# Side-chain replacements in a minibinder against a Stenotrophomonas DUF4376 protein

The target was a DUF4376 domain-containing protein from Stenotrophomonas, possibly a single domain of it. The site comprised an exposed strand edge with neighbouring loops and helices. All structures and outcomes here were computed, and none was tested experimentally.

Target sequence: MYQLTEEIDTIKCLQTGAFIPRGHRLWNDYEAWCTAGNEPEPVPPLFAPGSAQFHRFIRGKAWEWMAQCARDRGYDSIESCCSYVGSAVPRYAQDAIAMIAWRDGVNLALETIESTAEENAPDWRKVQAQLPQPDAFGWPAEQAPEIIGG

Starting binder, 71 residues: GRRVRYFVTVYRRDGTIRSIFEMEADEDDPDRARRARAAYRRRMARLDPELALAVAQEPDDEIEIELERVA

Folding the sequences together gives this model.
Amino acid sequence: MYQLTEEIDTIKCLQTGAFIPRGHRLWNDYEAWCTAGNEPEPVPPLFAPGSAQFHRFIRGKAWEWMAQCARDRGYDSIESCCSYVGSAVPRYAQDAIAMIAWRDGVNLALETIESTAEENAPDWRKVQAQLPQPDAFGWPAEQAPEIIGG
Amino acid sequence: GRRVRYFVTVYRRDGTIRSIFEMEADEDDPDRARRARAAYRRRMARLDPELALAVAQEPDDEIEIELERVA
Repeated sequence: MYQLTEEIDTIKCLQTGAFIPRGHRLWNDYEAWCTAGNEPEPVPPLFAPGSAQFHRFIRGKAWEWMAQCARDRGYDSIESCCSYVGSAVPRYAQDAIAMIAWRDGVNLALETIESTAEENAPDWRKVQAQLPQPDAFGWPAEQAPEIIGG
Repeated sequence: GRRVRYFVTVYRRDGTIRSIFEMEADEDDPDRARRARAAYRRRMARLDPELALAVAQEPDDEIEIELERVA
């Protein structure tokens, strides 16, 4: 009856084809259906795992994930964040070191996934779970300024 | 203007629901409908790439939407 999507807070109703967000009244129908013992279909594969198209799609998703993390911390871009690596301001230098290490870890993990694993990483959610997570990289978590010079 | 959350409902030509999603906009934003259609296109490209080309090519005046303030 229902299928998972790339977004954890969006479900697809298979009877109608409608996408339904958490918090909407139609989401209550989905929850009742789950409570009745049903499980949604998994996220459909967008591209064949192992294909060049899949690898390009996954790299785009990974880039946007990292870019959003940089923006959430107040930087204009991944590159802007990384540019502070020699900064005399310790918070900026620490952010830059963390972003570089995380980006490098993500890119190396993607190279491995692209060369060896086909069935174990069928979509972005599964790939992302295998990638280095940003919280492992010593981000100063307490206070990011709203705007850091770009 | 105050930031307000909306459910955006997008309809197919036959009146059935294609997609619902949440967005935030200023209460007095005159471009709310245009922003909702842009958000719909971006979301469909992520959620249903098979439809992405068709959705990107739809004129704005053929994308039927309804906005409902989140309670």

Binder Arg18 and Ile20, on the second strand, made backbone hydrogen bonds with target Phe19, while the binder's first helix lay against target Glu7 and Phe19. Each mutant was compared with the template, the best design up to that point. Replacements always refer to the binder.

## p.Ile17Ala + p.Met44Leu + p.Leu47Phe

This mutant was predicted to destabilize the complex greatly. In a loop, Ala17 only grazed target Ala18, where isoleucine had packed. On the first helix, Leu44 lost methionine's contact with target Phe19, while Phe47 kept target Glu7 and Phe19 and added Thr5. The lost packing probably outweighed that gain.

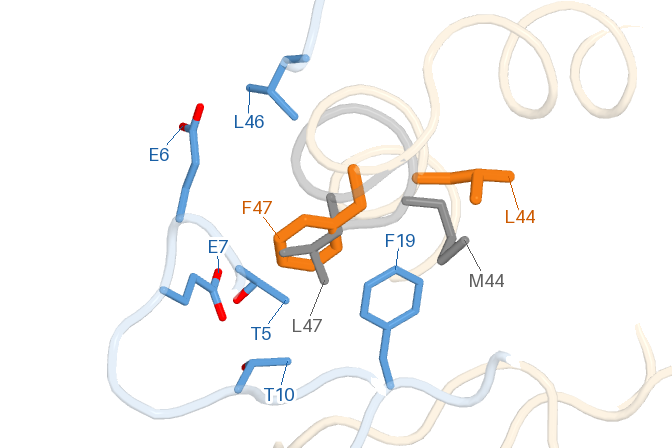
p.Leu47Phe and p.Met44Leu near target Thr5, Glu7 and Phe19, with old side chains gray, new ones orange and target residues blue. Dashes in these pictures mark polar contacts in a single prediction; only those that persist from model to model count as bonds in the text.

## p.Leu47Arg + p.Pro49Phe

In the model, this mutant engaged the target less strongly than the template did. Arg47 formed a salt bridge with target Glu7 and retained Phe19, but Phe49, on the second helix, lost proline's packing against target Leu46. The extra charge pair apparently did not compensate.

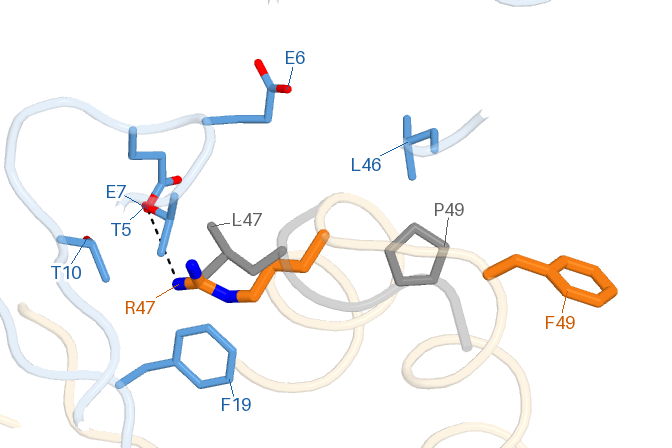
p.Leu47Arg and p.Pro49Phe near target Glu7, Phe19 and Leu46.

## p.Arg46Thr + p.Leu47Phe

These replacements were expected to leave binding about unchanged. Thr46, on the first helix, gave up arginine's salt bridge with target Glu7 but removed a positive charge near target Lys61. Phe47 added target Thr5 and Thr10 to leucine's contacts. Its tolerance here suggested that positions 17 or 44 had caused the first mutant's loss.

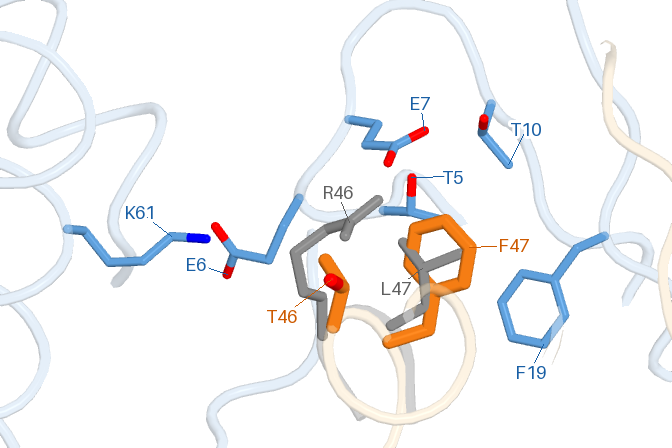
p.Leu47Phe and p.Arg46Thr near target Glu7, Thr10, Phe19 and Lys61.

## p.Phe7Met + p.Arg43Lys

The computed verdict was strongly destabilizing, with no reliable placement of the binder. Phe7, on the first strand, had covered target Pro21, Gly23 and His24; helical Arg43 had paired with target Glu7 and hydrogen-bonded to Thr10. Losing the flat ring may have mattered, though the replacements could not be separated.

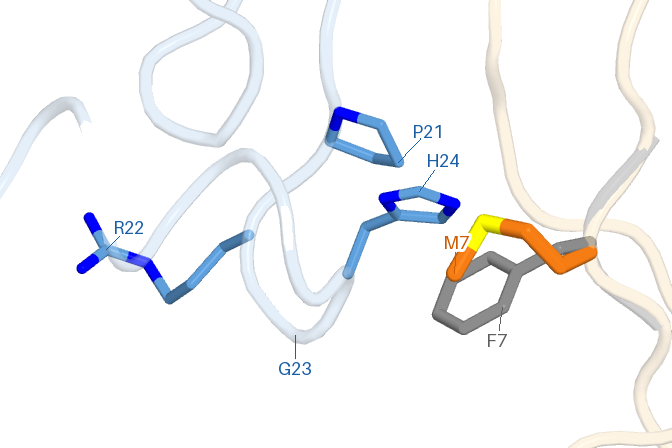
p.Phe7Met, laid onto the template's pose, near target Pro21, Gly23 and His24.

## p.Glu22Ile + p.Leu47Thr + p.Ala54Glu

This mutant likely tied with the template on predicted binding. Ile22, on the second strand, gained target Pro21, while the smaller Thr47 kept target Phe19 but lost Glu7, so the effects may have cancelled. Position 54, on the second helix, made no lasting contact before or after.

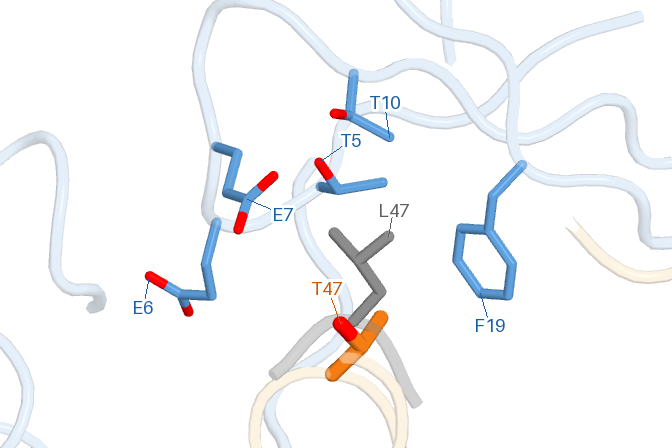
p.Leu47Thr near target Glu7 and Phe19.

## p.Glu22Ile + p.Arg46Trp

Grafting on this pair improved the predicted grip, and the mutant became the template. Ile22 again packed against target Pro21. Trp46 traded the salt bridge with target Glu7 for packing on Lys61, plausibly replacing charge repulsion with a ring against lysine's aliphatic stem. Neither replacement was tested alone.

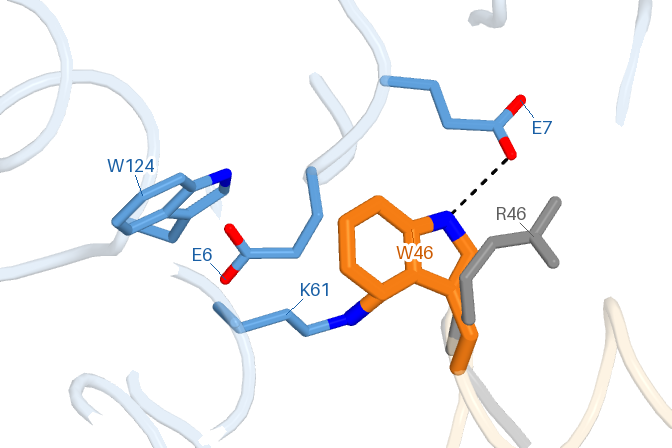
p.Arg46Trp near target Glu7 and Lys61.

## p.Ala38Val + p.Trp46Arg + p.Leu47Thr

This combination was predicted to destabilize the complex. Arg46 recovered target Glu7 but abandoned the packing on Lys61. Leu47 had touched target Thr5, Glu7 and Phe19 in this template, whereas threonine held only Phe19. Position 38, on the first helix, stayed clear of the target.

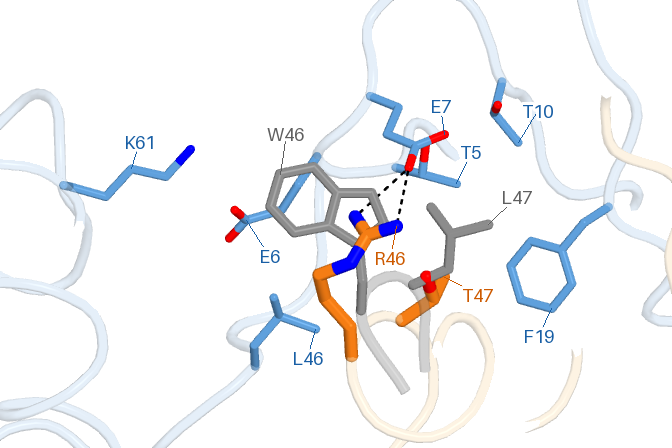
p.Trp46Arg and p.Leu47Thr near target Thr5, Glu7, Phe19 and Lys61.

## p.Arg43Gln + p.Trp46Arg + p.Leu47Thr

This mutant was modelled to engage about as strongly as the template. Gln43 only brushed target Glu7 and Thr10, yet Thr47 packed on both, along with Thr5 and Phe19, and made a backbone hydrogen bond with target Glu6. Arg46 paired with target Glu7, touched Glu64 and bonded through backbone to Lys61. Binder Arg12, Pro49 and Leu51 also gained contacts, suggesting that closer seating offset the missing tryptophan.

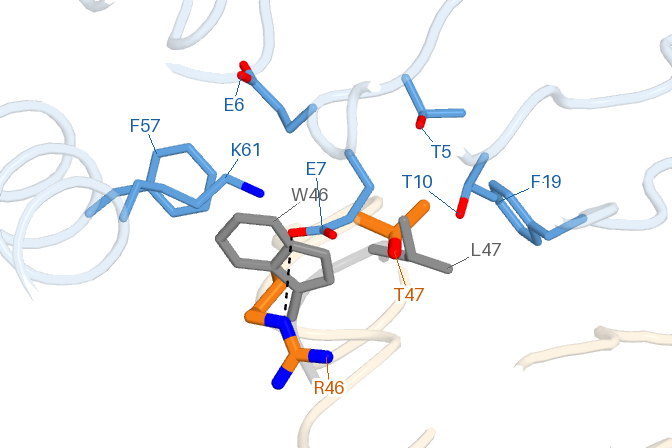
p.Trp46Arg and p.Leu47Thr near target Glu6, Glu7, Thr10, Phe19 and Lys61.

## p.Trp46Arg + p.Leu47Thr + p.Glu66Asp

These replacements were expected to weaken the complex. Arg46 left target Lys61 for a salt bridge with Glu64, and Thr47 again retained only target Phe19. Position 66, on the third strand, had no persistent contact either way, so reduced helix packing was the likelier cause.

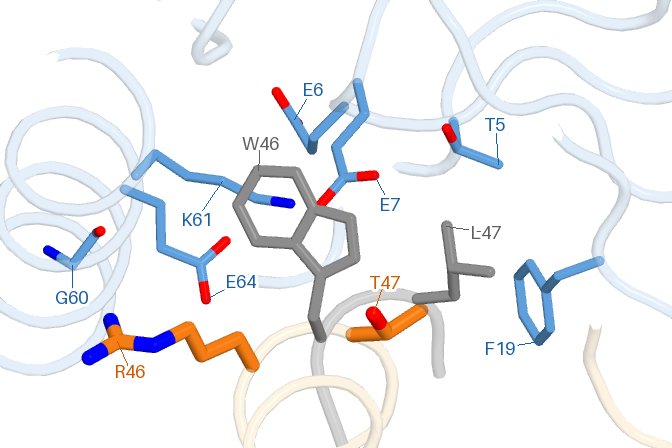
p.Trp46Arg and p.Leu47Thr near target Phe19, Lys61 and Glu64.

## p.Phe21Tyr + p.Ile22Gly + p.Arg43Phe

The prediction here was destabilizing, and the binder shifted position. Tyr21, like phenylalanine, merely grazed target Pro21; Gly22 lost that proline and may have loosened the strand. Phe43 exchanged arginine's polar bonds for packing on target Phe19.

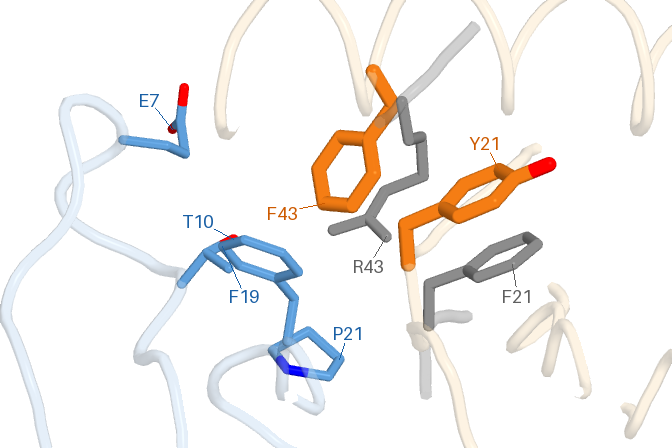
p.Arg43Phe and p.Phe21Tyr near target Glu7, Thr10, Phe19 and Pro21.

## p.Trp46Arg + p.Leu47Thr

Against the template, this pair likely lost on predicted binding. Arg46 paired with target Glu7 but sat near the like-charged Lys61, and Thr47 kept only target Phe19. Since the same pair had tied when accompanied by p.Arg43Gln, glutamine appeared to help in this background, despite forfeiting a salt bridge.

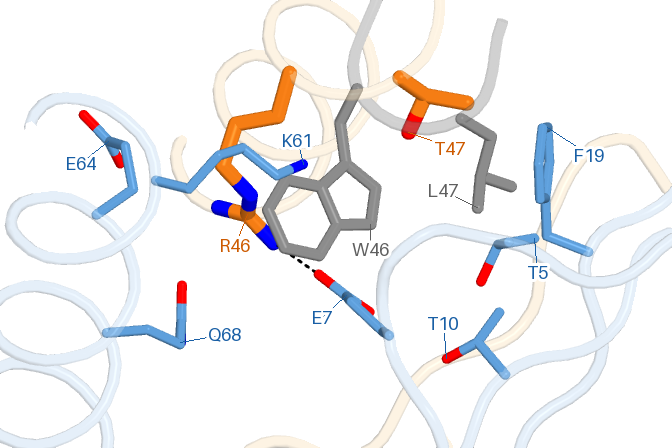
p.Trp46Arg and p.Leu47Thr near target Glu7, Phe19 and Lys61.

## p.Ile20Thr + p.Leu47Asn

These replacements greatly loosened the predicted grip, leaving no dependable binding arrangement. Ile20 had paired with target Phe19 through its backbone and packed on Pro21 and His24; Leu47 had also covered target Phe19. Both became more polar, which probably suited these nonpolar contacts poorly.

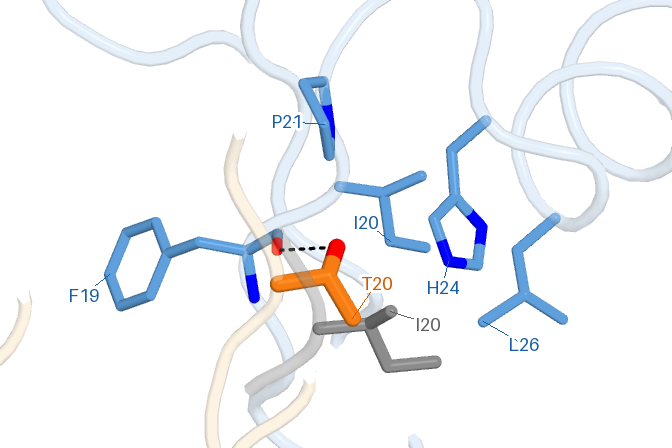
p.Ile20Thr near target Phe19, Pro21 and His24.

## p.Phe7Asn + p.Arg12Leu + p.Leu47Met

This mutant was predicted to destabilize the complex severely, and its position was uncertain. Asn7 removed the ring over target Pro21, Gly23 and His24. Leu12 could not reproduce the loop arginine's hydrogen bond to the target Thr16 backbone, while Met47 stayed hydrophobic. Both mutants lacking Phe7 thus fared badly, though each carried other replacements.

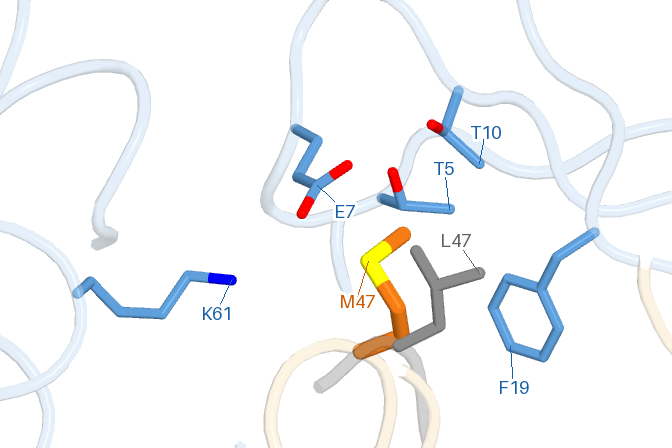
p.Leu47Met near target Thr5, Glu7 and Phe19.

## p.Ile17Tyr + p.Ser19Glu + p.Glu68Tyr

Modelled engagement was far weaker than the template's, with no trustworthy docking. Ile17 had packed on target Ala18, Ser19 on target Phe19, and third-strand Glu68 had paired with target Arg25. Added bulk, charge beside an aromatic ring or the lost salt bridge could each have contributed.

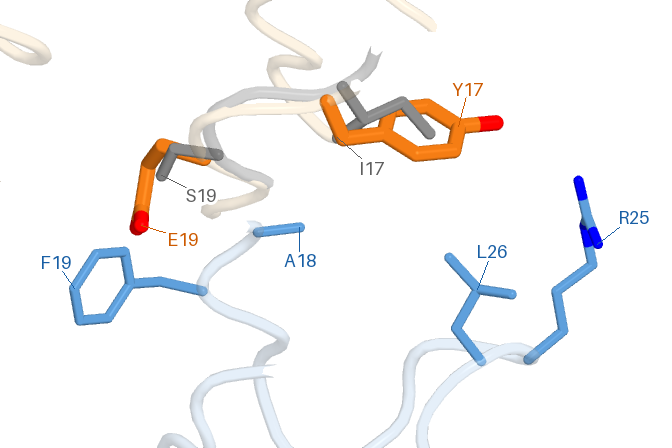
p.Ile17Tyr and p.Ser19Glu near target Ala18, Phe19 and Arg25.

## p.Arg43Gln + p.Leu47Thr + p.Ala54Glu

This set was expected to strengthen the complex, and it became the template. Gln43 again relinquished arginine's bonds, while Thr47 kept leucine's contacts and added target Thr10 and a backbone bond with Glu6. Binder Trp46 gained a backbone bond with target Lys61, Arg12 bonded to target Gly17, and Pro49 reached target Phe57. Glu54 made no steady contact. The closer seating seen earlier with Gln43 and Thr47 had apparently recurred, now with tryptophan retained.

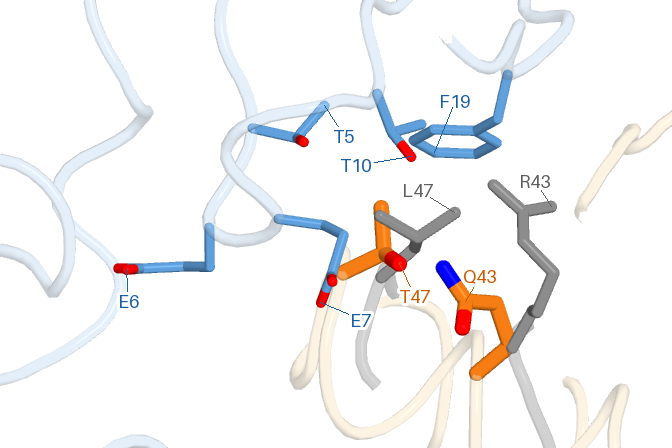
p.Leu47Thr and p.Arg43Gln near target Glu6, Glu7, Thr10 and Phe19.

## p.Arg3Lys + p.Ile17Val

These conservative replacements were computed to be destabilizing. Lys3, on the first strand, lost arginine's packing against target Ile147. Val17 still touched target Ala18, though with one carbon fewer; either change could have contributed.

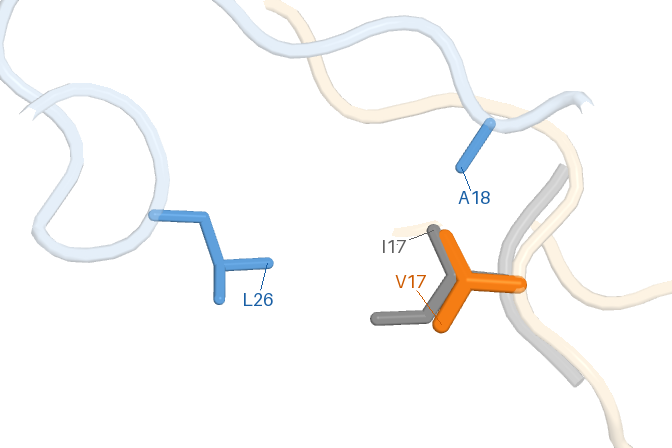
p.Ile17Val near target Ala18 and Leu26.

## The best design and what the target favored

The best design carried p.Glu22Ile + p.Arg43Gln + p.Arg46Trp + p.Leu47Thr + p.Ala54Glu, and was predicted to bind far better than the starting binder, with a confidently modelled interface.

Final sequence: GRRVRYFVTVYRRDGTIRSIFIMEADEDDPDRARRARAAYRRQMAWTDPELALEVAQEPDDEIEIELERVA

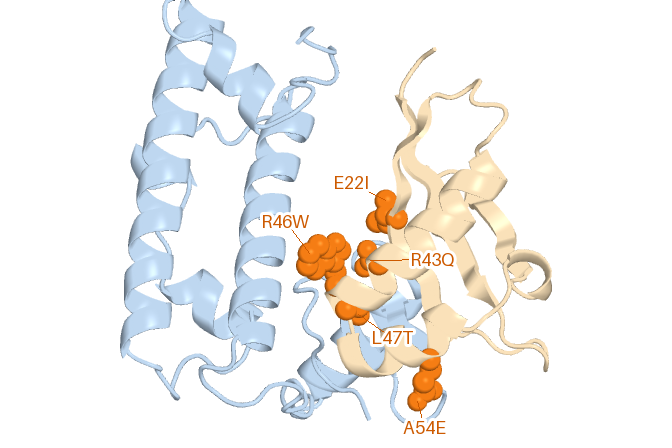
The whole final complex, with the target pale blue, the binder pale orange and side chains differing from the start as orange spheres.

The predictions favored backbone pairing of binder Arg18 and Ile20 with target Phe19, surrounded by nonpolar packing: an aromatic ring at binder position 7 and isoleucines at 20 and 22 over target Pro21, Ile17 on target Ala18, and Met44 on target Phe19. The best design also kept Arg3 against target Ile147, Arg12 bonded to the target backbone, a small Ser19, and Pro49 against target Leu46, Phe47 and Phe57.

On the first helix, they favored tryptophan at 46, against target Phe57, Gly60 and Lys61, and neutral glutamine at 43 together with a compact threonine at 47. That threonine made its extensive contacts only alongside Gln43.

Although mostly inferred from combined replacements, the changes to avoid were removing Phe7, resizing Ile17, making position 20 polar, and giving up helix packing for salt bridges with target Glu7 or Glu64.